# Mutating a minibinder against a tail fiber protein

Target, tail fiber protein: MAKLPDTASISDIIKALTEVEAINQKADLVSVVGGPATSGDNVATVIQKLQNAKNTLANNISNKGGSATGTESLQTLANKVASIPTKRWATGTVTIPGSTGQTNTVTISGLLFVPTMLIALSSSDPSSNNPIFHGYMNTYAYNDTNMTGAKTWKRLDNNSTSMFINQLTAPTTGQFKLTNTLSSNYTDYVRWIAFE

Starting minibinder: MSFKEVIQPSKNGNIFFIPILESDARLPVIIVNTRKKKIKVVSIKVPDPDGEIEVEMLDDKRARVRVISKKGDVEIELSADDD

Predicted structure:
């Protein structure tokens, strides 16, 4: 703080003290906001940098399935982080009967979501802890975000190009379908995992 | 062993590590990225297919998979990234 002249009025003293207080309050504000705000920023710039951070936070919440805008209070945004929904998933088993010369389709229902990704692990041997079809593991995944585009249902174990379990129709609310192949009269014991 | 006992989601819920125990001394781990909609499989050589499987998340994209058995332990870090 610059030294006041001996002739300073009471008004001059009050103004000087007010200016020191404002400088100190800005420094405190910058300390709380943190980078990218700096002590060289004026108050308007610090406010804009804080608003930019709030906008980024709101966008991040929204991109994770929440609902937020940058005009909401900082406390409201902080509380919404705790409420960001976690994507749901489910797992289970299903049996698909074997039929020479005929495919069979089963419906898995009762999901609380529409699956966007599926894994199916099949075996013809229900007594095994590690299900094996003819001596090797078969895994399938459905990954199709475009109902008119290419579907990615493939084997995950790379030992064969043959599919034992197919997903031929898009999943819907609460369900998906699995279809076996014509290649065998073996019953397929399928462990599945579905992701929202 | 069931999927529920072995399926390990990441803290943010976007990544899943799913080890599948096999009888042939290999452990395939299915890695699911639900945000990128990608699935990959990484196979780990294990000394004993009867071992206990532990999966511990290290961060949102990495997990430590440990197989504990009489014939020895195997520990490996896996990542959901393509690198």
């Amino acid at each position: 703080m610059a030294k006041l002249p001996d002739t300073a009025s009471i008004s001059d003293i009050i103004k000087a003290l007010t200016e020191v207080e404002a400088i100190n309050q800005k420094a405190d504000l910058v300390s709380v906001v943190g980078g990218p705000a700096t002590s060289g920023d004026n108050v308007a710039t610090v406010i804009q940098k804080l608003q930019n951070a709030k906008n980024t936070l709101a966008n991040n919440i929204s991109n994770k399935g929440g609902s937020a805008t940058g005009t909401e209070s900082l406390q409201t945004l902080a509380n919404k982080v705790a409420s960001i929904p976690t994507k749901r998933w489910a797992t289970g088993t299903v049996t698909i009967p074997g039929s020479t010369g005929q495919t069979n389709t089963v419906t898995i229902s009762g999901l609380l979501f529409v699956p966007t990704m599926l894994i199916a692990l099949s075996s013809s041997d229900p007594s095994s802890n590690n299900p094996i079809f003819h001596g090797y593991m078969n895994t399938y995944a459905y990954n199709d975000t475009n109902m008119t585009g290419a579907k990615t249902w493939k084997r995950l174990d790379n030992n064969s190009t043959s599919m034992f379990i197919n997903q031929l129709t898009a999943p819907t609310t609460g369900q998906f379908k699995l279809t076996n192949t014509l290649s065998s009269n073996y019953t397929d014991y399928v462990r599945w995992i579905a992701f929202e | 062993m069931s999927f529920k006992e072995v399926i390990q989601p990441s803290k943010n819920g976007n990544i899943f590590f799913i080890p599948i125990l096999e009888s042939d001394a290999r452990l395939p781990v299915i890695i699911v990225n639900t945000r990128k909609k990608k699935i990959k499989v990484v196979s780990i050589k294990v000394p004993d297919p009867d071992g206990e499987i532990e999966v511990e998340m290290l961060d949102d994209k990495r997990a430590r998979v440990r197989v504990i058995s009489k014939k020895g332990d195997v520990e490996i870090e896996l990542s959901a990234d393509d690198d």

All structures and outcomes here come from computational prediction and may differ from real binding.

## Variant 1

With p.Lys4Glu, p.Leu21Pro and p.Val32Glu, predicted affinity fell sharply. No reliable complex emerged. Binder Val32, on strand 3, had rested against target Met117 and Phe195, a greasy surface unsuited to a charge. Proline may also have disrupted strand 2.

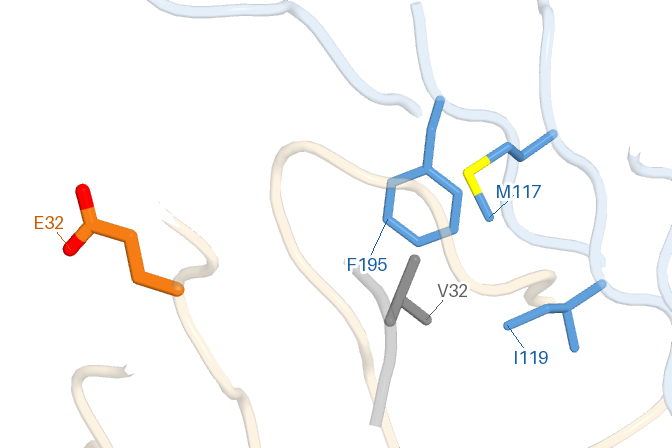
Binder p.Val32Glu overlaid on the parent's pose near target Met117 and Phe195, with the old side chain gray, the new orange and target residues blue. These views use one predicted model apiece and draw its polar contacts as dashes; a bond that most other predictions lack is treated as absent in the text.

## Variant 2

The combination p.Ile20Ala, p.Glu22Gln and p.Ile39Glu was predicted to bind far more weakly. Its placement was uncertain. Binder Ile20 had covered target Leu121, and Ile39 had met target Met117 and Ile119. Shrinking one and charging the other probably sacrificed hydrophobic contact.

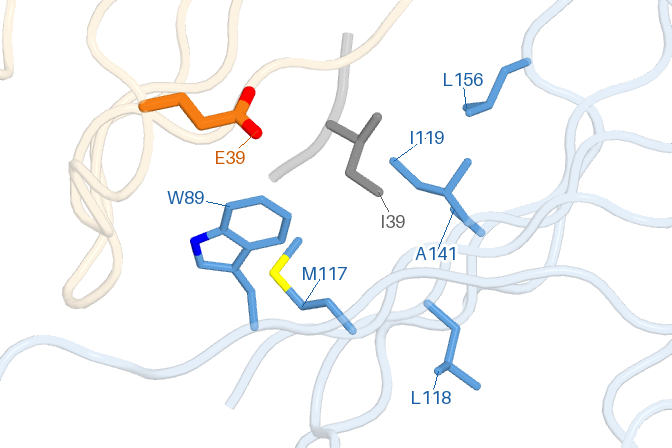
Binder p.Ile39Glu overlaid on the parent's pose near target Met117 and Ile119.

## Variant 3

Introducing p.Asn14Tyr and p.Lys37Val lowered predicted affinity greatly, leaving no dependable pose. Binder Asn14, in a loop, had only grazed target Lys87, while Lys37 on strand 4 had lain against target Met117. Valine may have been too short to replace it.

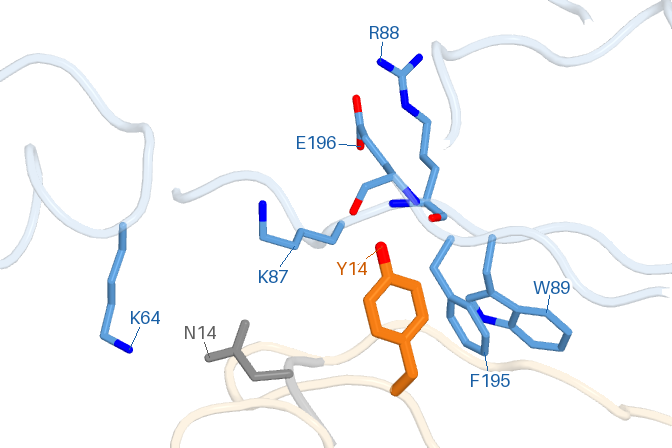
Binder p.Asn14Tyr overlaid on the parent's pose near target Lys87 and Trp89.

## Variant 4

After p.Ile30His, p.Arg35Met and p.Ile39Ala, predicted binding was much weaker. The binder found no convincing position. Removing its Arg35 could have eased repulsion from target Lys64, but losing both isoleucines that covered target Ile119 probably mattered more.

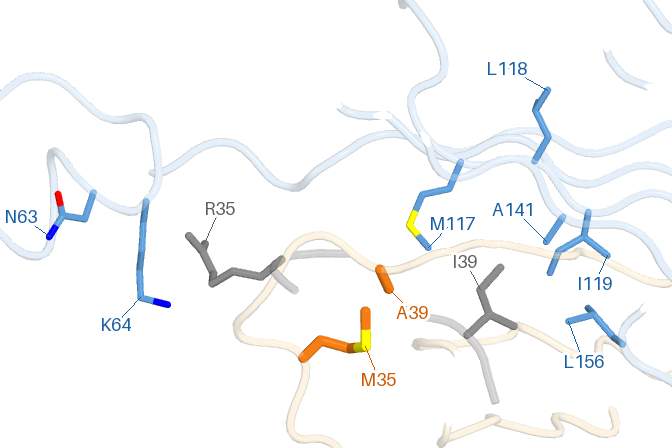
Binder p.Ile39Ala and p.Arg35Met overlaid on the parent's pose near target Ile119 and Lys64.

## Variant 5

Predicted affinity fell with p.Phe16Met and p.Val41Trp. Binder Met16, on strand 2, still met target Trp89 and Phe195, while Trp41 added target Asp157 to the existing Leu156 contact. These contacts did not explain the decline, though methionine may fit aromatic neighbours less well.

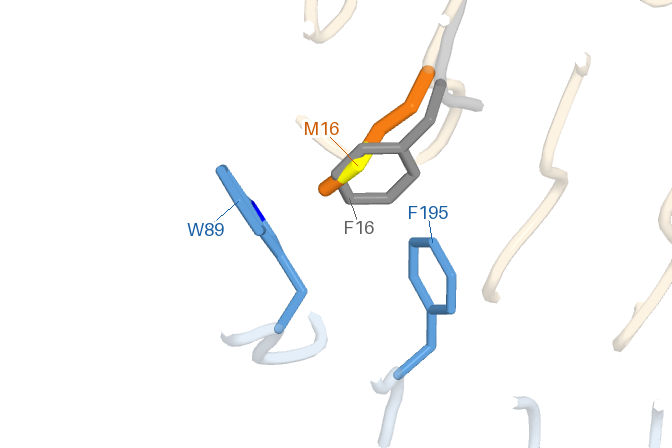
Binder p.Phe16Met beside target Trp89 and Phe195.

## Variant 6

Together, p.Phe16Tyr, p.Leu21Val and p.Glu22Asn left predicted affinity about level, and the parent sequence was kept. Binder Tyr16 preserved an aromatic ring against target Trp89 and Phe195. Binder positions 21 and 22 still only brushed the target loop around Asn130.

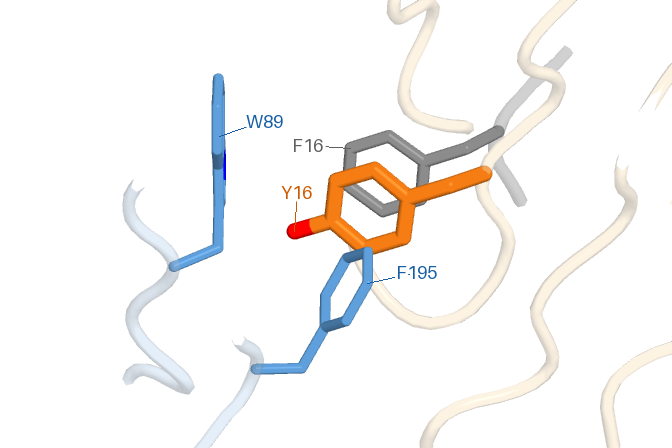
Binder p.Phe16Tyr beside target Trp89 and Phe195.

## Variant 7

The pair p.Arg35Tyr and p.Ile39Arg brought a steep fall in predicted affinity. No trustworthy complex was modelled. Tyrosine removed the binder's like charge near target Lys64, but arginine placed a charge where Ile39 had met hydrophobic target Met117 and Ile119, the likelier problem.

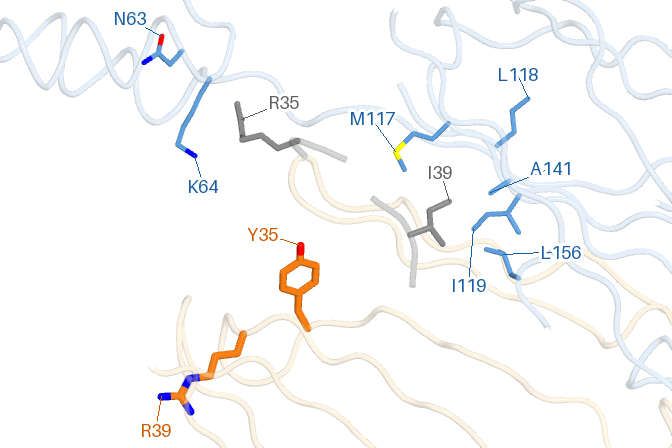
Binder p.Ile39Arg and p.Arg35Tyr overlaid on the parent's pose near target Met117, Ile119 and Lys64.

## Variant 8

Carrying p.Ile7Val, p.Leu21Phe and p.Val32Ile, this variant was predicted to bind more weakly. On binder strand 1, the shorter Val7 kept target Trp89 but lost Ile193, possibly offsetting binder Ile32's added contact with target Ile119. Binder Phe21 remained peripheral.

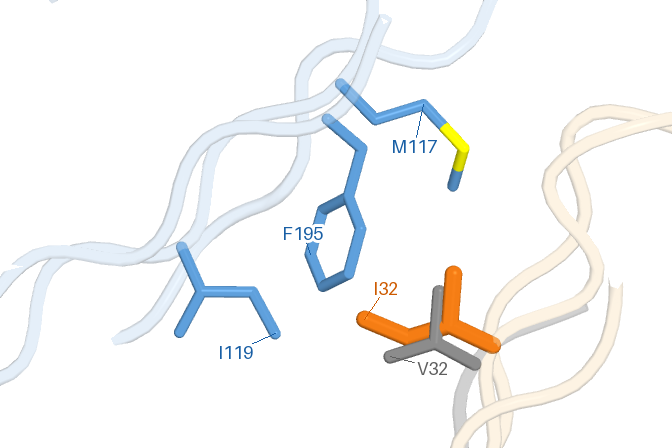
Binder p.Val32Ile beside target Met117, Ile119 and Phe195.

## Variant 9

Predicted affinity dropped heavily with p.Lys4Arg, p.Phe16Asn and p.Lys37Gly. The pose became unreliable. Binder Lys4 had made no lasting contact, so the likelier costs were losing the ring against target Trp89 and Phe195 and the side chain against target Met117.

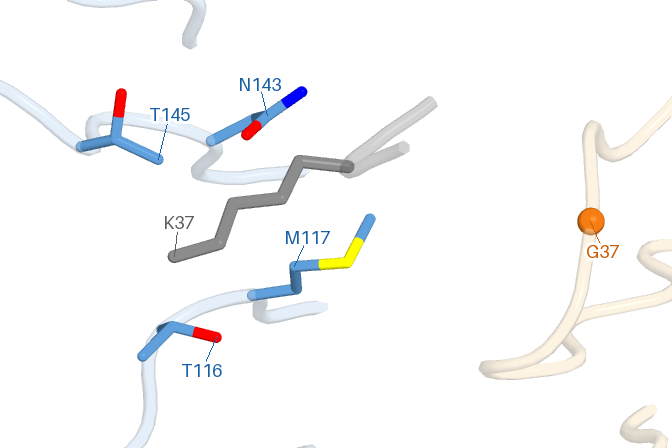
Binder p.Lys37Gly overlaid on the parent's pose near target Thr116 and Met117.

## Variant 10

With p.Lys37Arg and p.Val41Leu, predicted affinity rose, and this variant became the parent sequence. Where binder Lys37 had leaned on target Met117, arginine hydrogen-bonded to the backbone and side chain of target Thr116, as its long reach and multiple donors allow. Binder Leu41 kept target Leu156 and added Asp157. Elsewhere, binder Glu22 settled against target Asn130, and Ser23 hydrogen-bonded to it. Either mutation could have driven the gain.

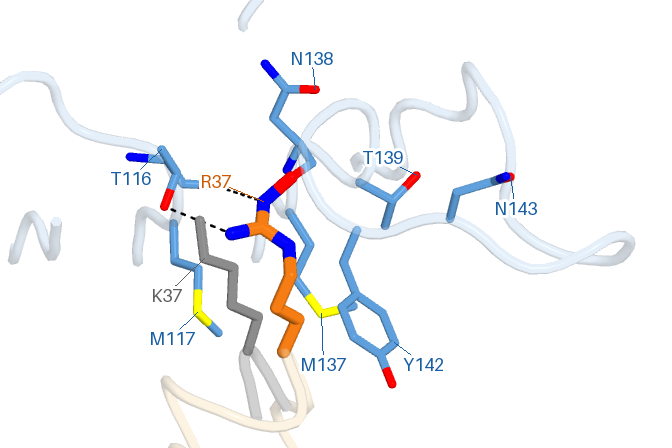
Binder p.Lys37Arg near target Thr116, Met117 and Thr139.

## Variant 11

Adding p.Phe16Ser and p.Pro28Leu weakened predicted binding. The small, polar binder Ser16 retained target Phe195 but lost Trp89. On strand 3, Pro28 had touched target Phe133, whereas leucine only skimmed target His134. The binder shifted, and its Glu22 left target Asn130.

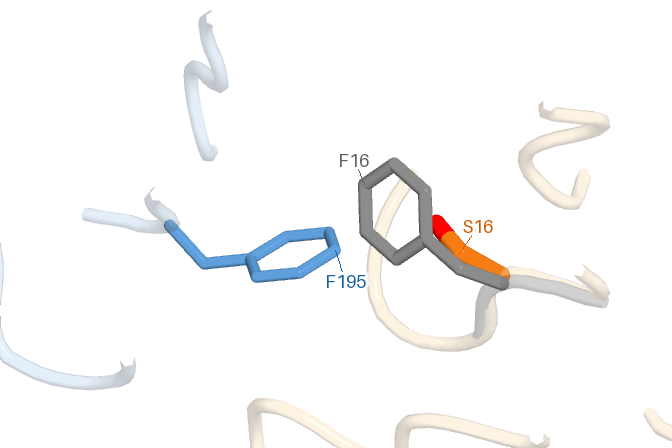
Binder p.Phe16Ser near target Phe195, with the old binder overlaid on the new pose.

## Variant 12

The mutations p.Glu5Gln, p.Ile7Gln and p.Thr34Glu reduced predicted affinity sharply. Binder position 5 lost its salt bridge to target Arg191, and position 7 left target Trp89, Thr91 and Ile193. In a different pose, binder Glu34 traded target Met117 and Phe195 for Met137, hydrogen bonds to Thr139 and a salt bridge to Lys151. These apparently could not compensate.

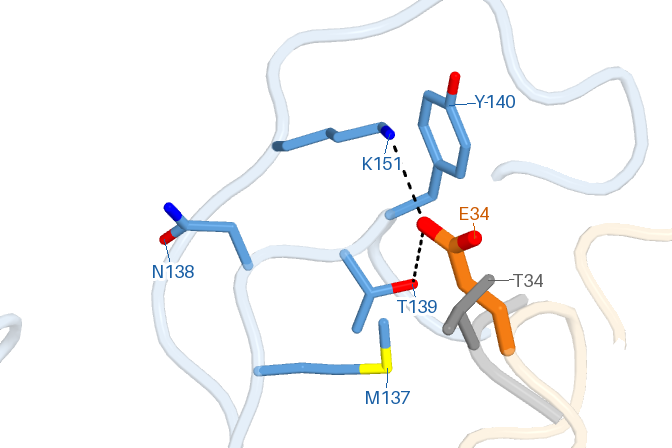
Binder p.Thr34Glu near target Thr139 and Lys151, with the old binder overlaid on the new pose.

## Variant 13

Much weaker binding was predicted for p.Asp24Glu with p.Val32Leu. Despite the conservative chemistry, no credible pose remained. Binder Asp24 had scarcely reached target Asn130. Leucine's different branching may have fitted poorly against target Met117 and Phe195, but the cause was unclear.

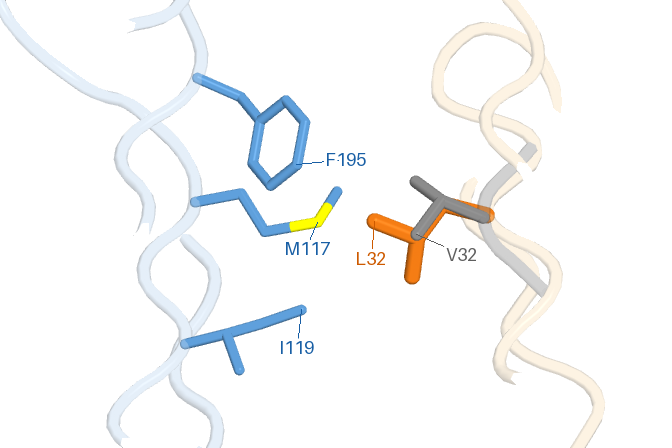
Binder p.Val32Leu beside target Met117, Ile119 and Phe195.

## Variant 14

Combining p.Glu5Phe, p.Val32Ile and p.Thr34Asn sent predicted affinity far down, with no well-defined complex. Binder Ile32 had permitted docking in variant 8. Suspicion therefore fell on losing the salt bridge to target Arg191, or threonine's fit against target Met117 and Phe195.

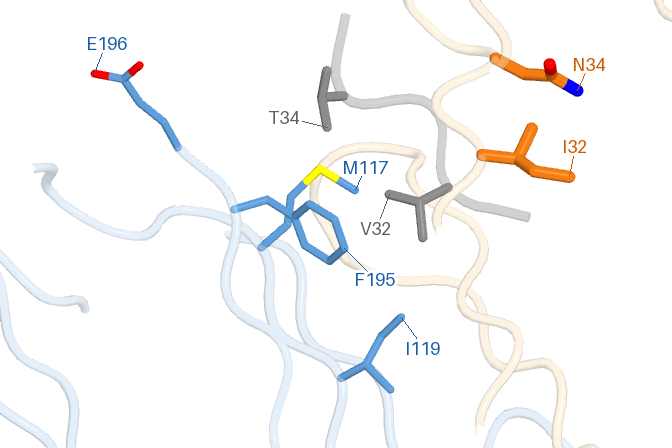
Binder p.Thr34Asn and p.Val32Ile overlaid on the parent's pose near target Met117 and Phe195.

## Variant 15

A variant with p.Glu22Leu, p.Arg37His and p.Leu41Asn was predicted to bind much more weakly. Its position could not be resolved. Histidine was probably too short for arginine's hydrogen bonds to target Thr116. The other mutations put a polar group by target Leu156 and a nonpolar one by target Asn130.

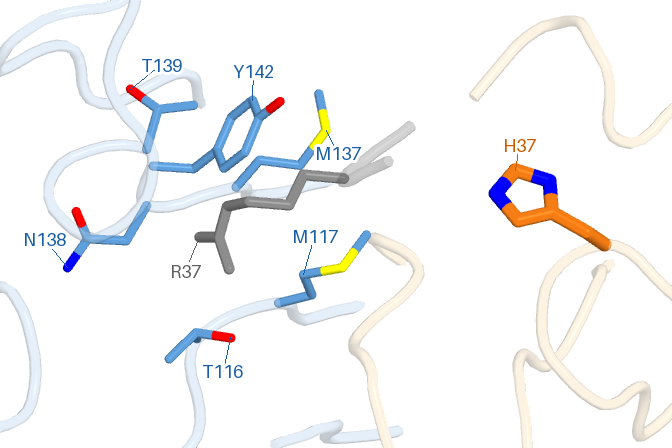
Binder p.Arg37His overlaid on the parent's pose near target Thr116 and Thr139.

## Variant 16

The set p.Glu22Asp, p.Ser23Asp and p.Pro28Trp was predicted to bind more tightly and became the parent sequence. Binder Asp22 stayed against target Asn130. In the adjoining loop, Asp23 gave up serine's side-chain hydrogen bond to Asn130, kept the backbone one, and bonded to target Asn129's backbone and side chain, natural partners for a carboxylate. Binder Trp28's broad ring spanned target Phe133 and Asp157. Binder Phe3 also gained target Ser122 and Ser123, and Ile20 gained target Pro131. No mutation was tested alone.

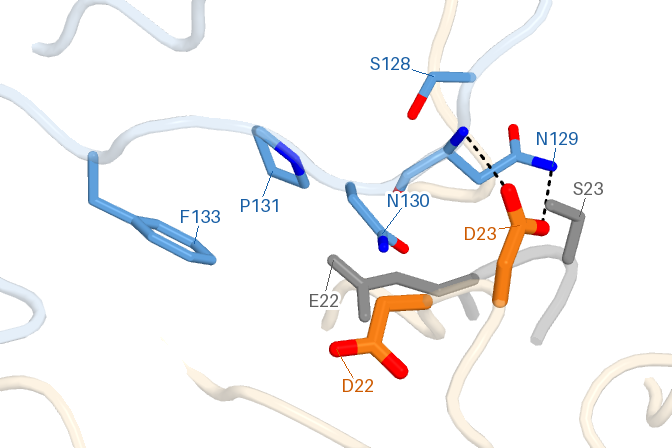
Binder p.Ser23Asp and p.Glu22Asp near target Asn129 and Asn130.

## Variant 17

Following p.Phe16Ile and p.Ile30Asp, predicted affinity fell steeply. Binder Ile16 still met target Trp89 and Phe195. Binder position 30 exchanged hydrophobic contact with target Ile119 and Phe133 for a hydrogen bond to His134, probably a poor trade. Binder Phe3 lost target Ser122, Ser123 and Ser128, and new contacts at binder positions 35, 37 and 39 apparently fell short of compensating.

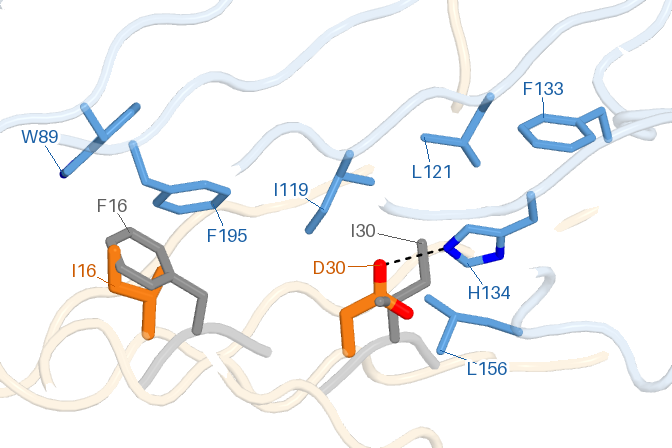
Binder p.Ile30Asp and p.Phe16Ile near target Ile119, Phe133, His134, Trp89 and Phe195.

## The final design and the target's preferences

Variant 16 was the best overall, carrying p.Glu22Asp, p.Ser23Asp, p.Pro28Trp, p.Lys37Arg and p.Val41Leu. It had a confidently modelled interface and was predicted to bind far more tightly than the start.

Final sequence: MSFKEVIQPSKNGNIFFIPILDDDARLWVIIVNTRKRKIKLVSIKVPDPDGEIEVEMLDDKRARVRVISKKGDVEIELSADDD

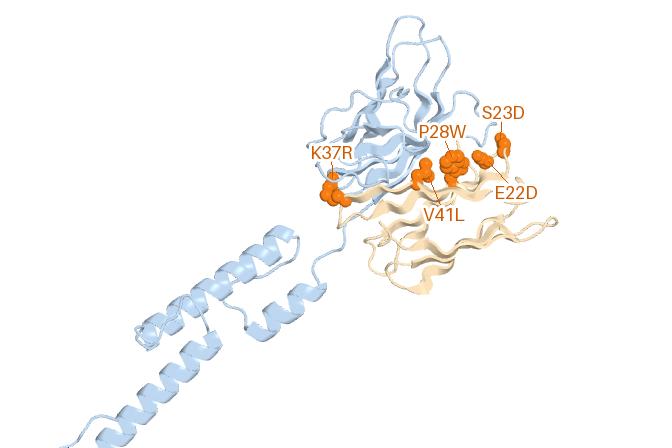
The final complex, with the target pale blue, the binder pale orange and side chains differing from the start as orange spheres.

The predictions favored hydrophobic binder strands covering the target's strands. Binder Ile30, Val32 and Ile39 gathered around target Ile119, with Val32 and Thr34 meeting Met117 and Phe195. Binder Ile7 and Ile18 covered target Ile193, while Phe3 and Ile20 covered Leu121. Position 16 appeared to suit phenylalanine or tyrosine against target Trp89 and Phe195. Binder Trp28 and Leu41 extended coverage over target Phe133 and Asp157.

Around this core, the predictions favored polar partners: binder Glu5 for target Arg191, Arg37 for target Thr116, Asn138 and Thr139, and aspartates at binder positions 22 to 24 for target Asn129 and Asn130.

They disfavored variants with charges at binder positions 30, 32 or 39, smaller residues at 7, 20 or 37, a nonaromatic residue at 16, or no acid at 5. Because mutations always came in groups, these position-by-position preferences remained inferences.